# Recognition of a CheW-like domain by a nanobody

A protein surface that mixes valines with arginines and glutamates poses a chemical problem: a partner must cover nonpolar atoms while compensating any charged groups it strips of water. The site considered here, built largely from β-strands, belongs to a CheW-like domain-containing protein from Natronoarchaeaceae, and the binder was a nanobody (VHH). All structures and binding outcomes below were computed predictions, and none came from an assay.

Target sequence: MSTELPEKLLELDDEEAGDRDPDPQEEDEETEERERFVVFRIGADRYAVDVESVRSVVEVGEYTRVPRSSDAIDGVMDLRGDITAIIDPRVYLPVGESVSSDLEDQRVLVFDRSSDRQGAGIRVDRVTGVESIPVSRIYRRPAPEAGVDDAALAHELVRAVISDPSDDTRISLLDVEGLVAVAGDA

Starting nanobody: QGQLVESGGGLVQPGGSLRLSCADAGSIFRFLTMAWYRQAPGKERELVARISMLGDTDYADFVKGRFTISRDNAKSTLYLQMNSLKPEDTAMYYCARQDFNFGEPLFYWGQGTRVTVSA

In silico complex, binder last:
């Protein structure tokens, strides 16, 4: 089988596929609940937000500075008539080890917010894409056997940690509403 | 996730053009890497073109500038403009969407639309 078909839950099975009834078997393996996230980098660290919280991903445009805004506000951008405040999340998140990155890779994640509120987005160093993650890999509380200790969840803007124990990867799920709120409290 | 539905295939003479469309009923189209693949009779399915959520494109070498992939996020629709068609472009063309599981690609496929290039 040279192509990964929509049966992502279909294992590469050496057994005879021709004896298989269509549908029902693969549903059990494919029914594990998954959540989808937009995954991005800030420095060397990976972060995620629920895909439903993001309206769009755009290139970093020219800002208009906002007098007396907080230090976390780079400025505002006009996104087709939607004036959007651009937050630098580094003001609130732990400073990770610096990684060289091209400024042309930077993006703004524009959050999906009601039209009667100020538009908001965050500037990130790179968007890697959408991840479809099994709910069993999303840790909202410490799980020492999965390598998720108290420190991984200590930051007030981290809602959960996504960790794969087999390869020790970690992605921090951000509290978007909390981030926008603290940026507005300036 | 919604179903991918391709359209726009058909019979065309060499040198002709076709525009393939793929509608995605899913709500997250704008964030997905989308692609066109093709499969000729007796051959393996092969990438034709890919477009990221940010609009970055990647083409197979055999395309040689003849095809253009594009997307319309407002309509949740992927396109393939095929120009200067050759008989060797005859194949079933599949729309695919791609997300990831810890960096490993996950593909979802449409049913395909047939393109036949013959005199």

Residues are numbered sequentially along each chain, without an antibody numbering scheme. Each mutant was made from, and compared with, the parent sequence, meaning the best design up to that point.

## 1. Asp99→Glu

Predicted binding improved with Asp99→Glu. In the binder's CDR3, the aspartate had formed a salt bridge with target Arg36 and rested against Val130 and Ser132. Glutamate gave up the latter contacts but kept the bridge and packed along the arginine, which its extra methylene may have made easier. The pose shifted, bringing binder Phe100 against target Gly129. The mutation was carried forward.

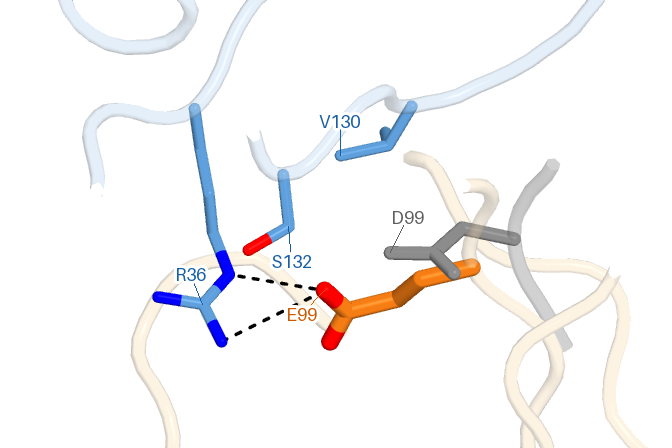
Asp99→Glu near target Arg36, Val130 and Ser132, with the old binder laid onto the new pose, the old side chain gray, the new one orange and target residues blue. Throughout, dashed lines are the polar contacts of just the one model drawn; only those that persist from model to model count as bonds in the text.

## 2. Ile28→Ser

Against the target, the Ile28→Ser mutant was predicted to perform on par with the parent sequence. The CDR1 isoleucine had touched target Arg36 and Val51, whereas serine lay against Val130, as binder Glu99 now did too. The new contacts may have offset the lost ones. Isoleucine was retained.

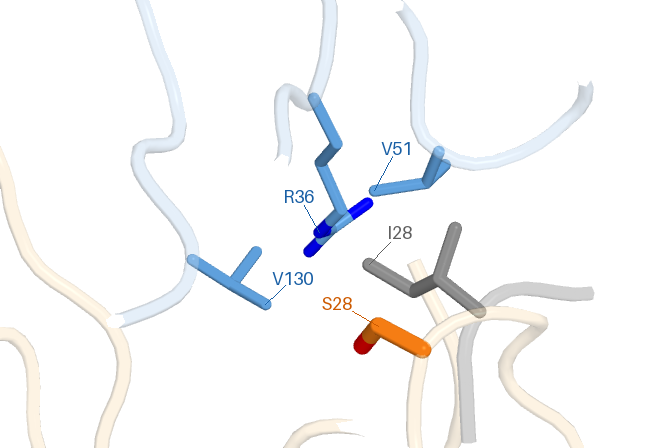
Ile28→Ser with target Arg36, Val51 and Val130.

## 3. Phe31→Leu

Modelling of Phe31→Leu indicated improved binding. The CDR1 ring had spanned target Val51, Val54, Arg55 and Val57, while leucine kept only Val54. The contacts alone did not explain the gain, although a smaller side chain may have let the loop settle more comfortably. Leu31 joined the parent sequence.

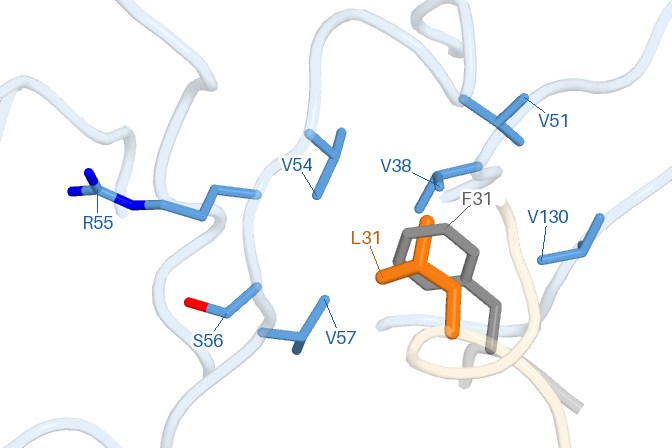
Phe31→Leu among target Val51, Val54, Arg55 and Val57.

## 4. Glu99→Leu/Phe100→Leu

The Glu99→Leu/Phe100→Leu mutant showed a gain in predicted affinity. Binder Leu99 surrendered the salt bridge but lay against target Arg36 and Val130, and binder Arg97 was no longer close to the like charge of Arg36. Binder Leu100 preserved the phenylalanine's packing against target Gly129 and Glu131 and its main-chain hydrogen bonds to Val130 and Ser132. Nonpolar contact and reduced repulsion plausibly outweighed the lost ion pair, though neither mutation could be credited alone. Both were kept.

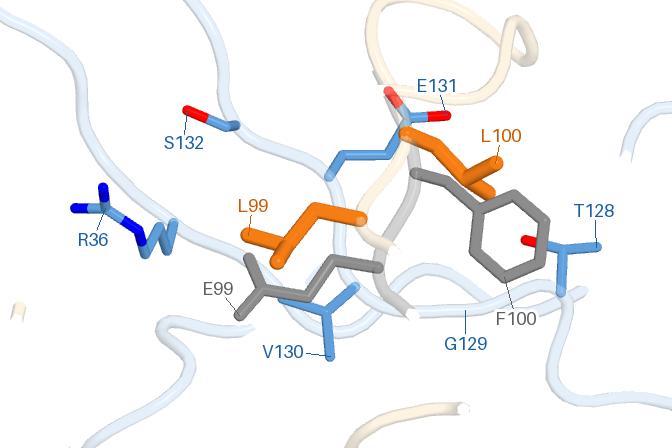
Glu99→Leu/Phe100→Leu beside target Arg36 and the stretch from Thr128 to Ser132.

## 5. Asp58→Asn/Asn101→Gly

Engineered into the parent sequence, Asp58→Asn/Asn101→Gly loosened predicted binding. Position 58, in CDR2, made no lasting contact in either form. Binder Asn101 had only grazed target Arg34, Glu131, Ser132 and Pro134, and glycine still brushed Glu131 and Ser132. These small differences explained little, although glycine may have made CDR3 too flexible. The pair was dropped.

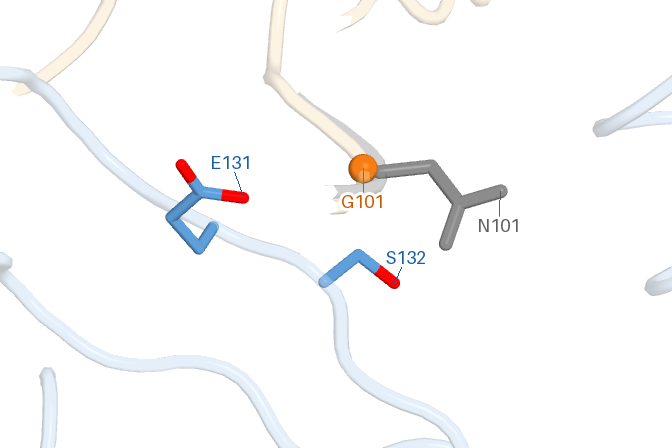
Asn101→Gly near target Glu131 and Ser132, with the old binder laid onto the new pose.

## 6. Asp58→Lys/Phe107→Asp

Computed binding worsened with Asp58→Lys/Phe107→Asp. Binder position 58 again had no stable partner. In CDR3, Phe107 had leaned on target Leu10, a nonpolar contact that aspartate did not replace, although binder Ile28 gained one with target Arg36. Losing the ring was a plausible cause, but the charge reversal at 58 could not be excluded. Neither mutation was kept.

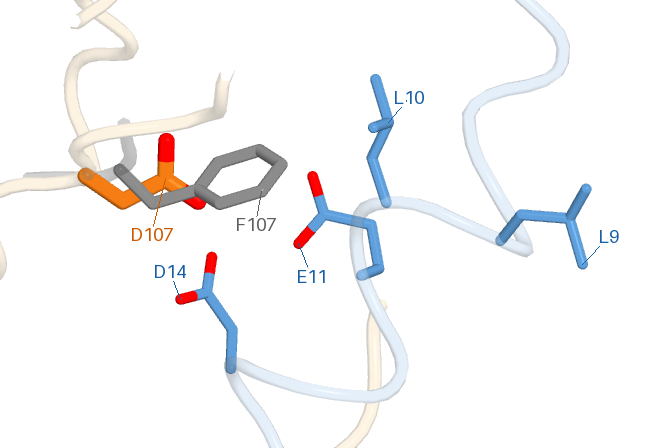
Phe107→Asp with target Leu9, Leu10, Glu11 and Asp14.

## 7. Arg30→Gln

In the predictions, the Arg30→Gln mutant performed about as well as the parent sequence. The CDR1 arginine had hydrogen-bonded to the target backbone at Val54 and Arg55 and packed against Arg55. Glutamine kept only the bond to Arg55, while binder Phe102 reached target Pro165. The positive charge thus seemed dispensable, but the parent sequence stood.

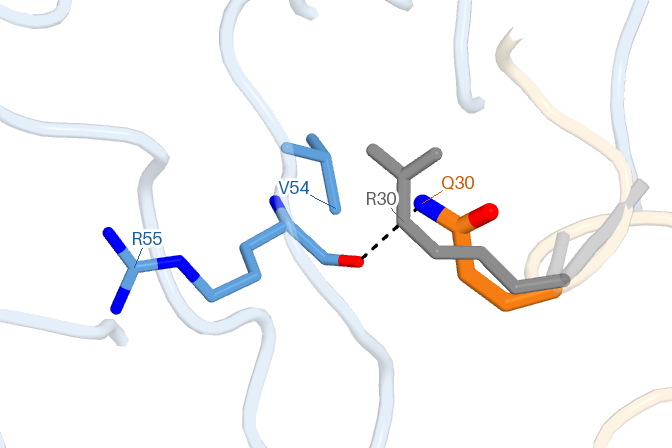
Arg30→Gln beside target Val54 and Arg55.

## 8. Leu100→Asn/Pro105→Arg

For Leu100→Asn/Pro105→Arg, the model returned impaired binding. Asparagine kept the main-chain bonds and added a hydrogen bond to the backbone of target Thr128, but lost contact with Gly129. Binder Arg105 formed a salt bridge with target Asp14, where proline had lacked a partner. The new polar contacts may not have repaid the cost of desolvation or the loss of proline's rigidity. Both mutations were set aside.

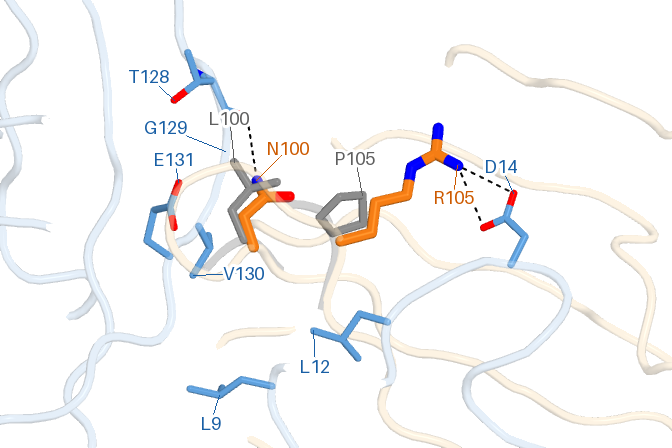
Leu100→Asn/Pro105→Arg with target Asp14 and Thr128 through Glu131.

## 9. Leu54→Tyr/Leu106→Lys

The Leu54→Tyr/Leu106→Lys mutant showed a large loss of predicted affinity. In CDR2, Leu54 had rested on target Arg107. Tyrosine spread further, onto Asp105, Arg126 and Val127, and hydrogen-bonded to the backbones of Asp105 and Val127. Binder position 106 traded glancing contacts with target Arg34 and Ser132 for one with Glu26.

Meanwhile, binder Arg30 and Leu31 both lost their hold on target Val54, and Leu31 moved onto target Val57 and Val130. A locally richer interface may therefore have displaced CDR1, although the mutations were not separated. The mutant was discarded.

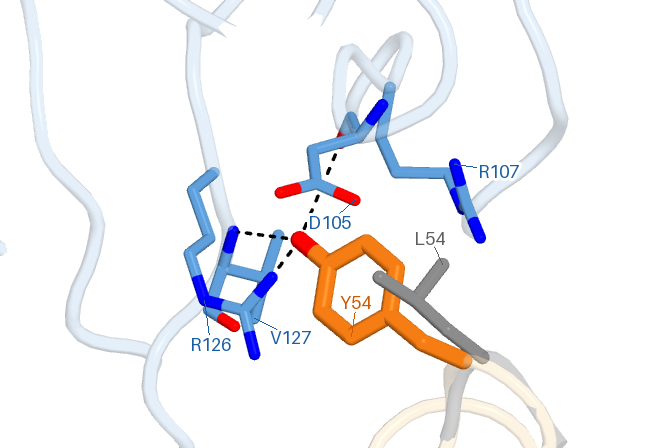
Leu54→Tyr among target Asp105, Arg107, Arg126 and Val127, with the old binder laid onto the new pose.

## 10. Leu99→Trp

Introduced into the parent sequence, Leu99→Trp weakened modelled binding. Tryptophan retained leucine's contacts with target Arg36 and Val130 and added a hydrogen bond to Glu27, while binder Leu54 met target Val58. The contacts offered no clear reason for the loss, though the indole may have been too bulky to sit without strain. Leucine stayed.

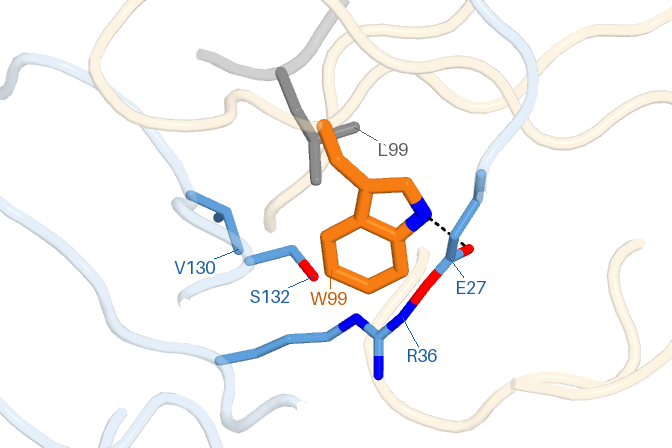
Leu99→Trp with target Glu27, Arg36, Val130 and Ser132.

## 11. Arg50→Met/Phe107→Tyr

Binding was predicted to worsen with Arg50→Met/Phe107→Tyr. In CDR2, methionine lost the arginine's faint contact with target Leu9. Binder Tyr107 left target Leu10 and only skimmed Pro22 and Glu26. New contacts from binder Ile28 to target Arg36 and from binder Phe102 to target Pro165 apparently did not compensate. As in mutant 6, leaving Leu10 accompanied a decline, but a second mutation again obscured the cause. Neither change was adopted.

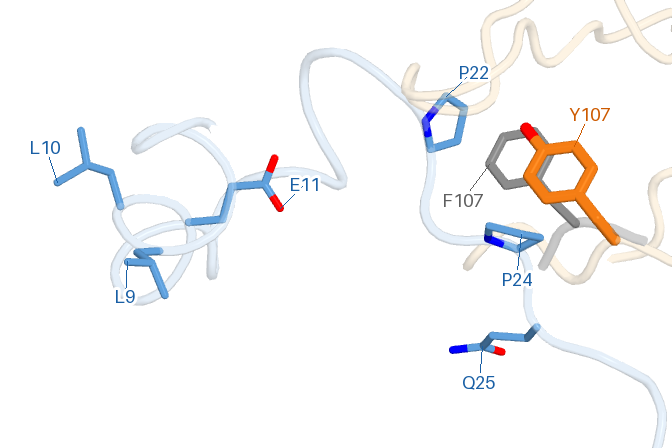
Phe107→Tyr near target Leu9, Leu10, Pro22 and Pro24.

## 12. Leu54→Glu

Against the target, the Leu54→Glu mutant matched the parent sequence in computed performance. Packing against target Arg107 gave way to a salt bridge with the same residue. Arginine offers both an aliphatic stem and a charged tip, and the two ways of engaging it seemed about equivalent here. The binder kept its leucine.

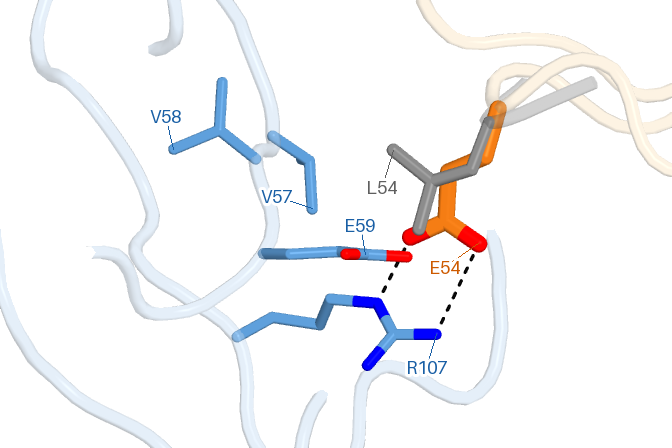
Leu54→Glu with target Val57, Val58, Glu59 and Arg107.

## 13. Met53→Arg

Modelling of Met53→Arg indicated severely impaired binding. The CDR2 methionine had covered target Val57. The mutant could not be placed reliably on the target, so its contacts remained unknown. Forcing a charged group against a nonpolar side chain was a plausible cause, and methionine was retained.

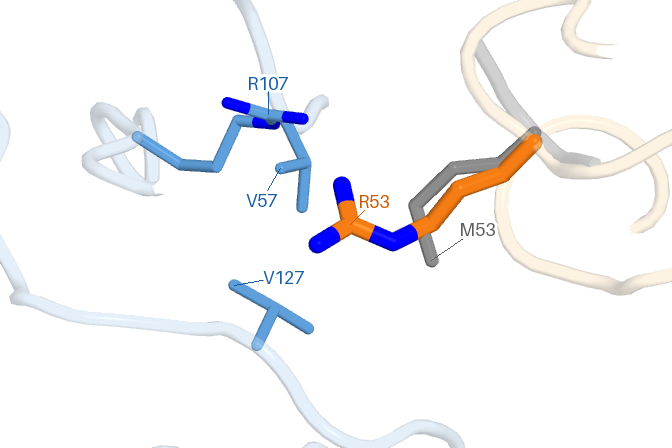
Met53→Arg near target Val57, Arg107 and Val127, with the mutant laid onto the earlier design's pose.

## 14. Leu31→Phe/Leu32→Gly

With Leu31→Phe/Leu32→Gly, predicted affinity fell steeply. Binder Leu31 had by now been touching target Val54 and Ser56, whereas the restored ring met Val51, Val54, Arg55 and Val130. Binder Gly32 lost leucine's contact with target Val130, and binder Arg30 stopped packing against target Arg55. Phenylalanine had already fared worse than leucine at 31, and removing the neighbouring side chain probably deepened the loss. Both leucines stayed.

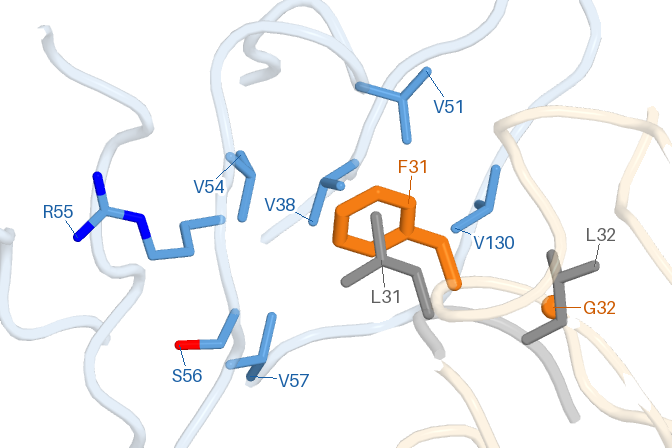
Leu31→Phe/Leu32→Gly among target Val51, Val54, Arg55, Ser56 and Val130.

## 15. Leu99→Trp/Leu106→Tyr

Built into the parent sequence, Leu99→Trp/Leu106→Tyr greatly loosened predicted binding. Tryptophan stayed on target Arg36 but exchanged Val130 for Ser132. Binder Tyr106, like leucine before it, only brushed target Arg34 and Ser132. The decline exceeded that with tryptophan alone, suggesting a further penalty from tyrosine that its own contacts did not explain. The pair was rejected.

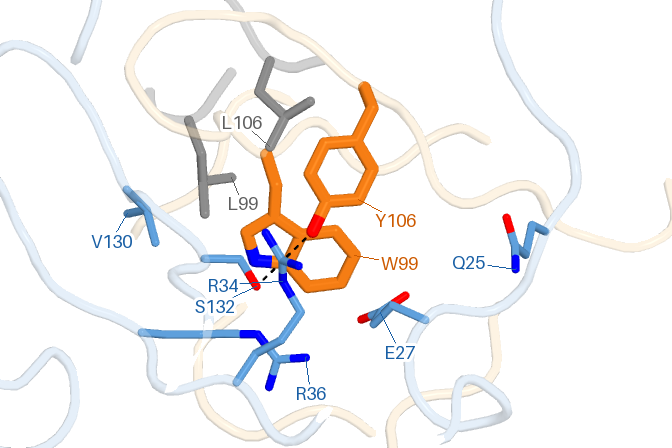
Leu99→Trp/Leu106→Tyr with target Arg34, Arg36, Val130 and Ser132.

## 16. Ile28→Ser/Arg30→Gln

Computed binding improved with Ile28→Ser/Arg30→Gln. Serine replaced packing against target Val51 with light contacts to Arg36, Val51 and Glu52. Glutamine lost the bond to target Val54 but kept both packing and a backbone hydrogen bond at Arg55. Binder Ser27 now hydrogen-bonded to target Arg36 through its backbone and side chain. Each mutation had been neutral alone, though Ile28→Ser in an earlier background, so together they may have let CDR1 reposition. Both were carried forward.

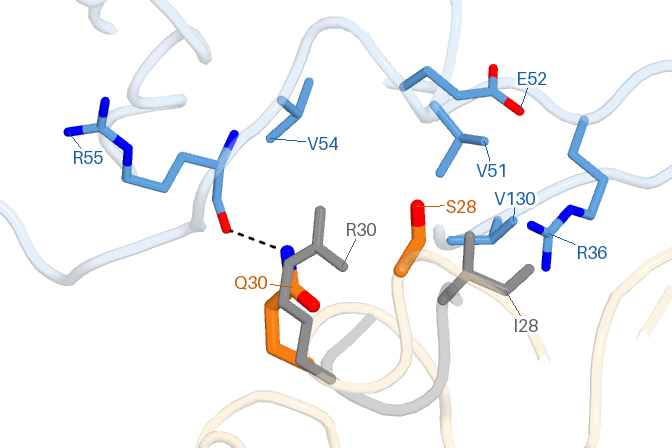
Ile28→Ser/Arg30→Gln beside target Arg36, Val51, Glu52, Val54 and Arg55.

## 17. Ser28→Val/Asp58→Asn

The Ser28→Val/Asp58→Asn mutant was predicted to perform worse than the parent sequence. Valine restored packing against target Val51, but the bonds from binder Ser27 to target Arg36 disappeared. Binder position 58 remained without a steady partner. The lost bonds offered a reasonable explanation, although Asp58→Asn was never examined alone. Neither mutation was kept.

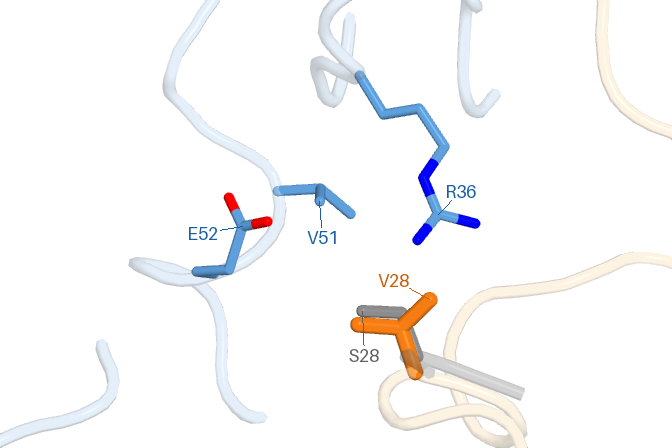
Ser28→Val with target Arg36, Val51 and Glu52.

## The resulting design and the preferences of the site

The best design was mutant 16, which differed from the start by Ile28→Ser/Arg30→Gln/Phe31→Leu/Asp99→Leu/Phe100→Leu. Its predicted binding was far better than that of the starting nanobody, and its interface was modelled with confidence.

Final sequence: QGQLVESGGGLVQPGGSLRLSCADAGSSFQLLTMAWYRQAPGKERELVARISMLGDTDYADFVKGRFTISRDNAKSTLYLQMNSLKPEDTAMYYCARQLLNFGEPLFYWGQGTRVTVSA

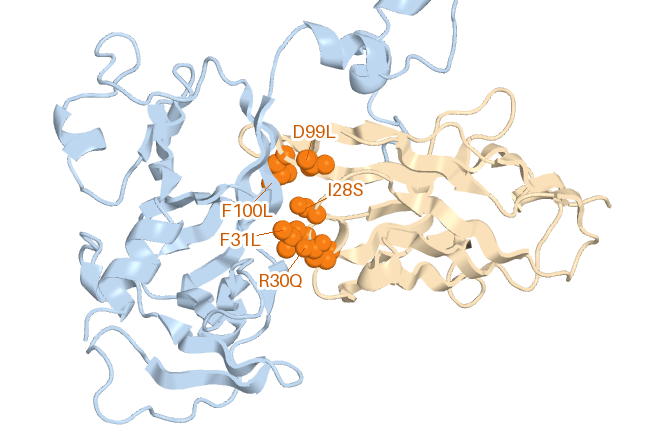
The whole final complex, with the target pale blue, the binder pale orange and side chains that differ from the start as orange spheres.

The predictions favored a CDR3 that engaged a target strand through its main chain, with binder Leu100 bonded to target Val130 and Ser132, and binder Phe102 and Gly103 to target Glu131. Phe102, never varied, also lay against target Ile133, Arg137 and Ile162 through Asp164. Around this core they favored medium-sized nonpolar side chains: leucine at 31, 32, 99 and 100, and methionine at 53, mostly facing target valines. Binder position 54 accepted leucine or glutamate against target Arg107. In CDR1, serine at 28 paired with glutamine at 30 was preferred, with Ser27 bonded to target Arg36.

The predictions disfavored arginine at binder position 53, tryptophan at 99 and phenylalanine at 31. Less certainly, because the mutations came in pairs, they argued against glycine at 32 or 101, tyrosine at 54, asparagine at 100, and replacing Leu106 or Phe107. Nearly every mutant shifted the pose, and an added hydrogen bond or salt bridge was by itself a poor guide to predicted affinity.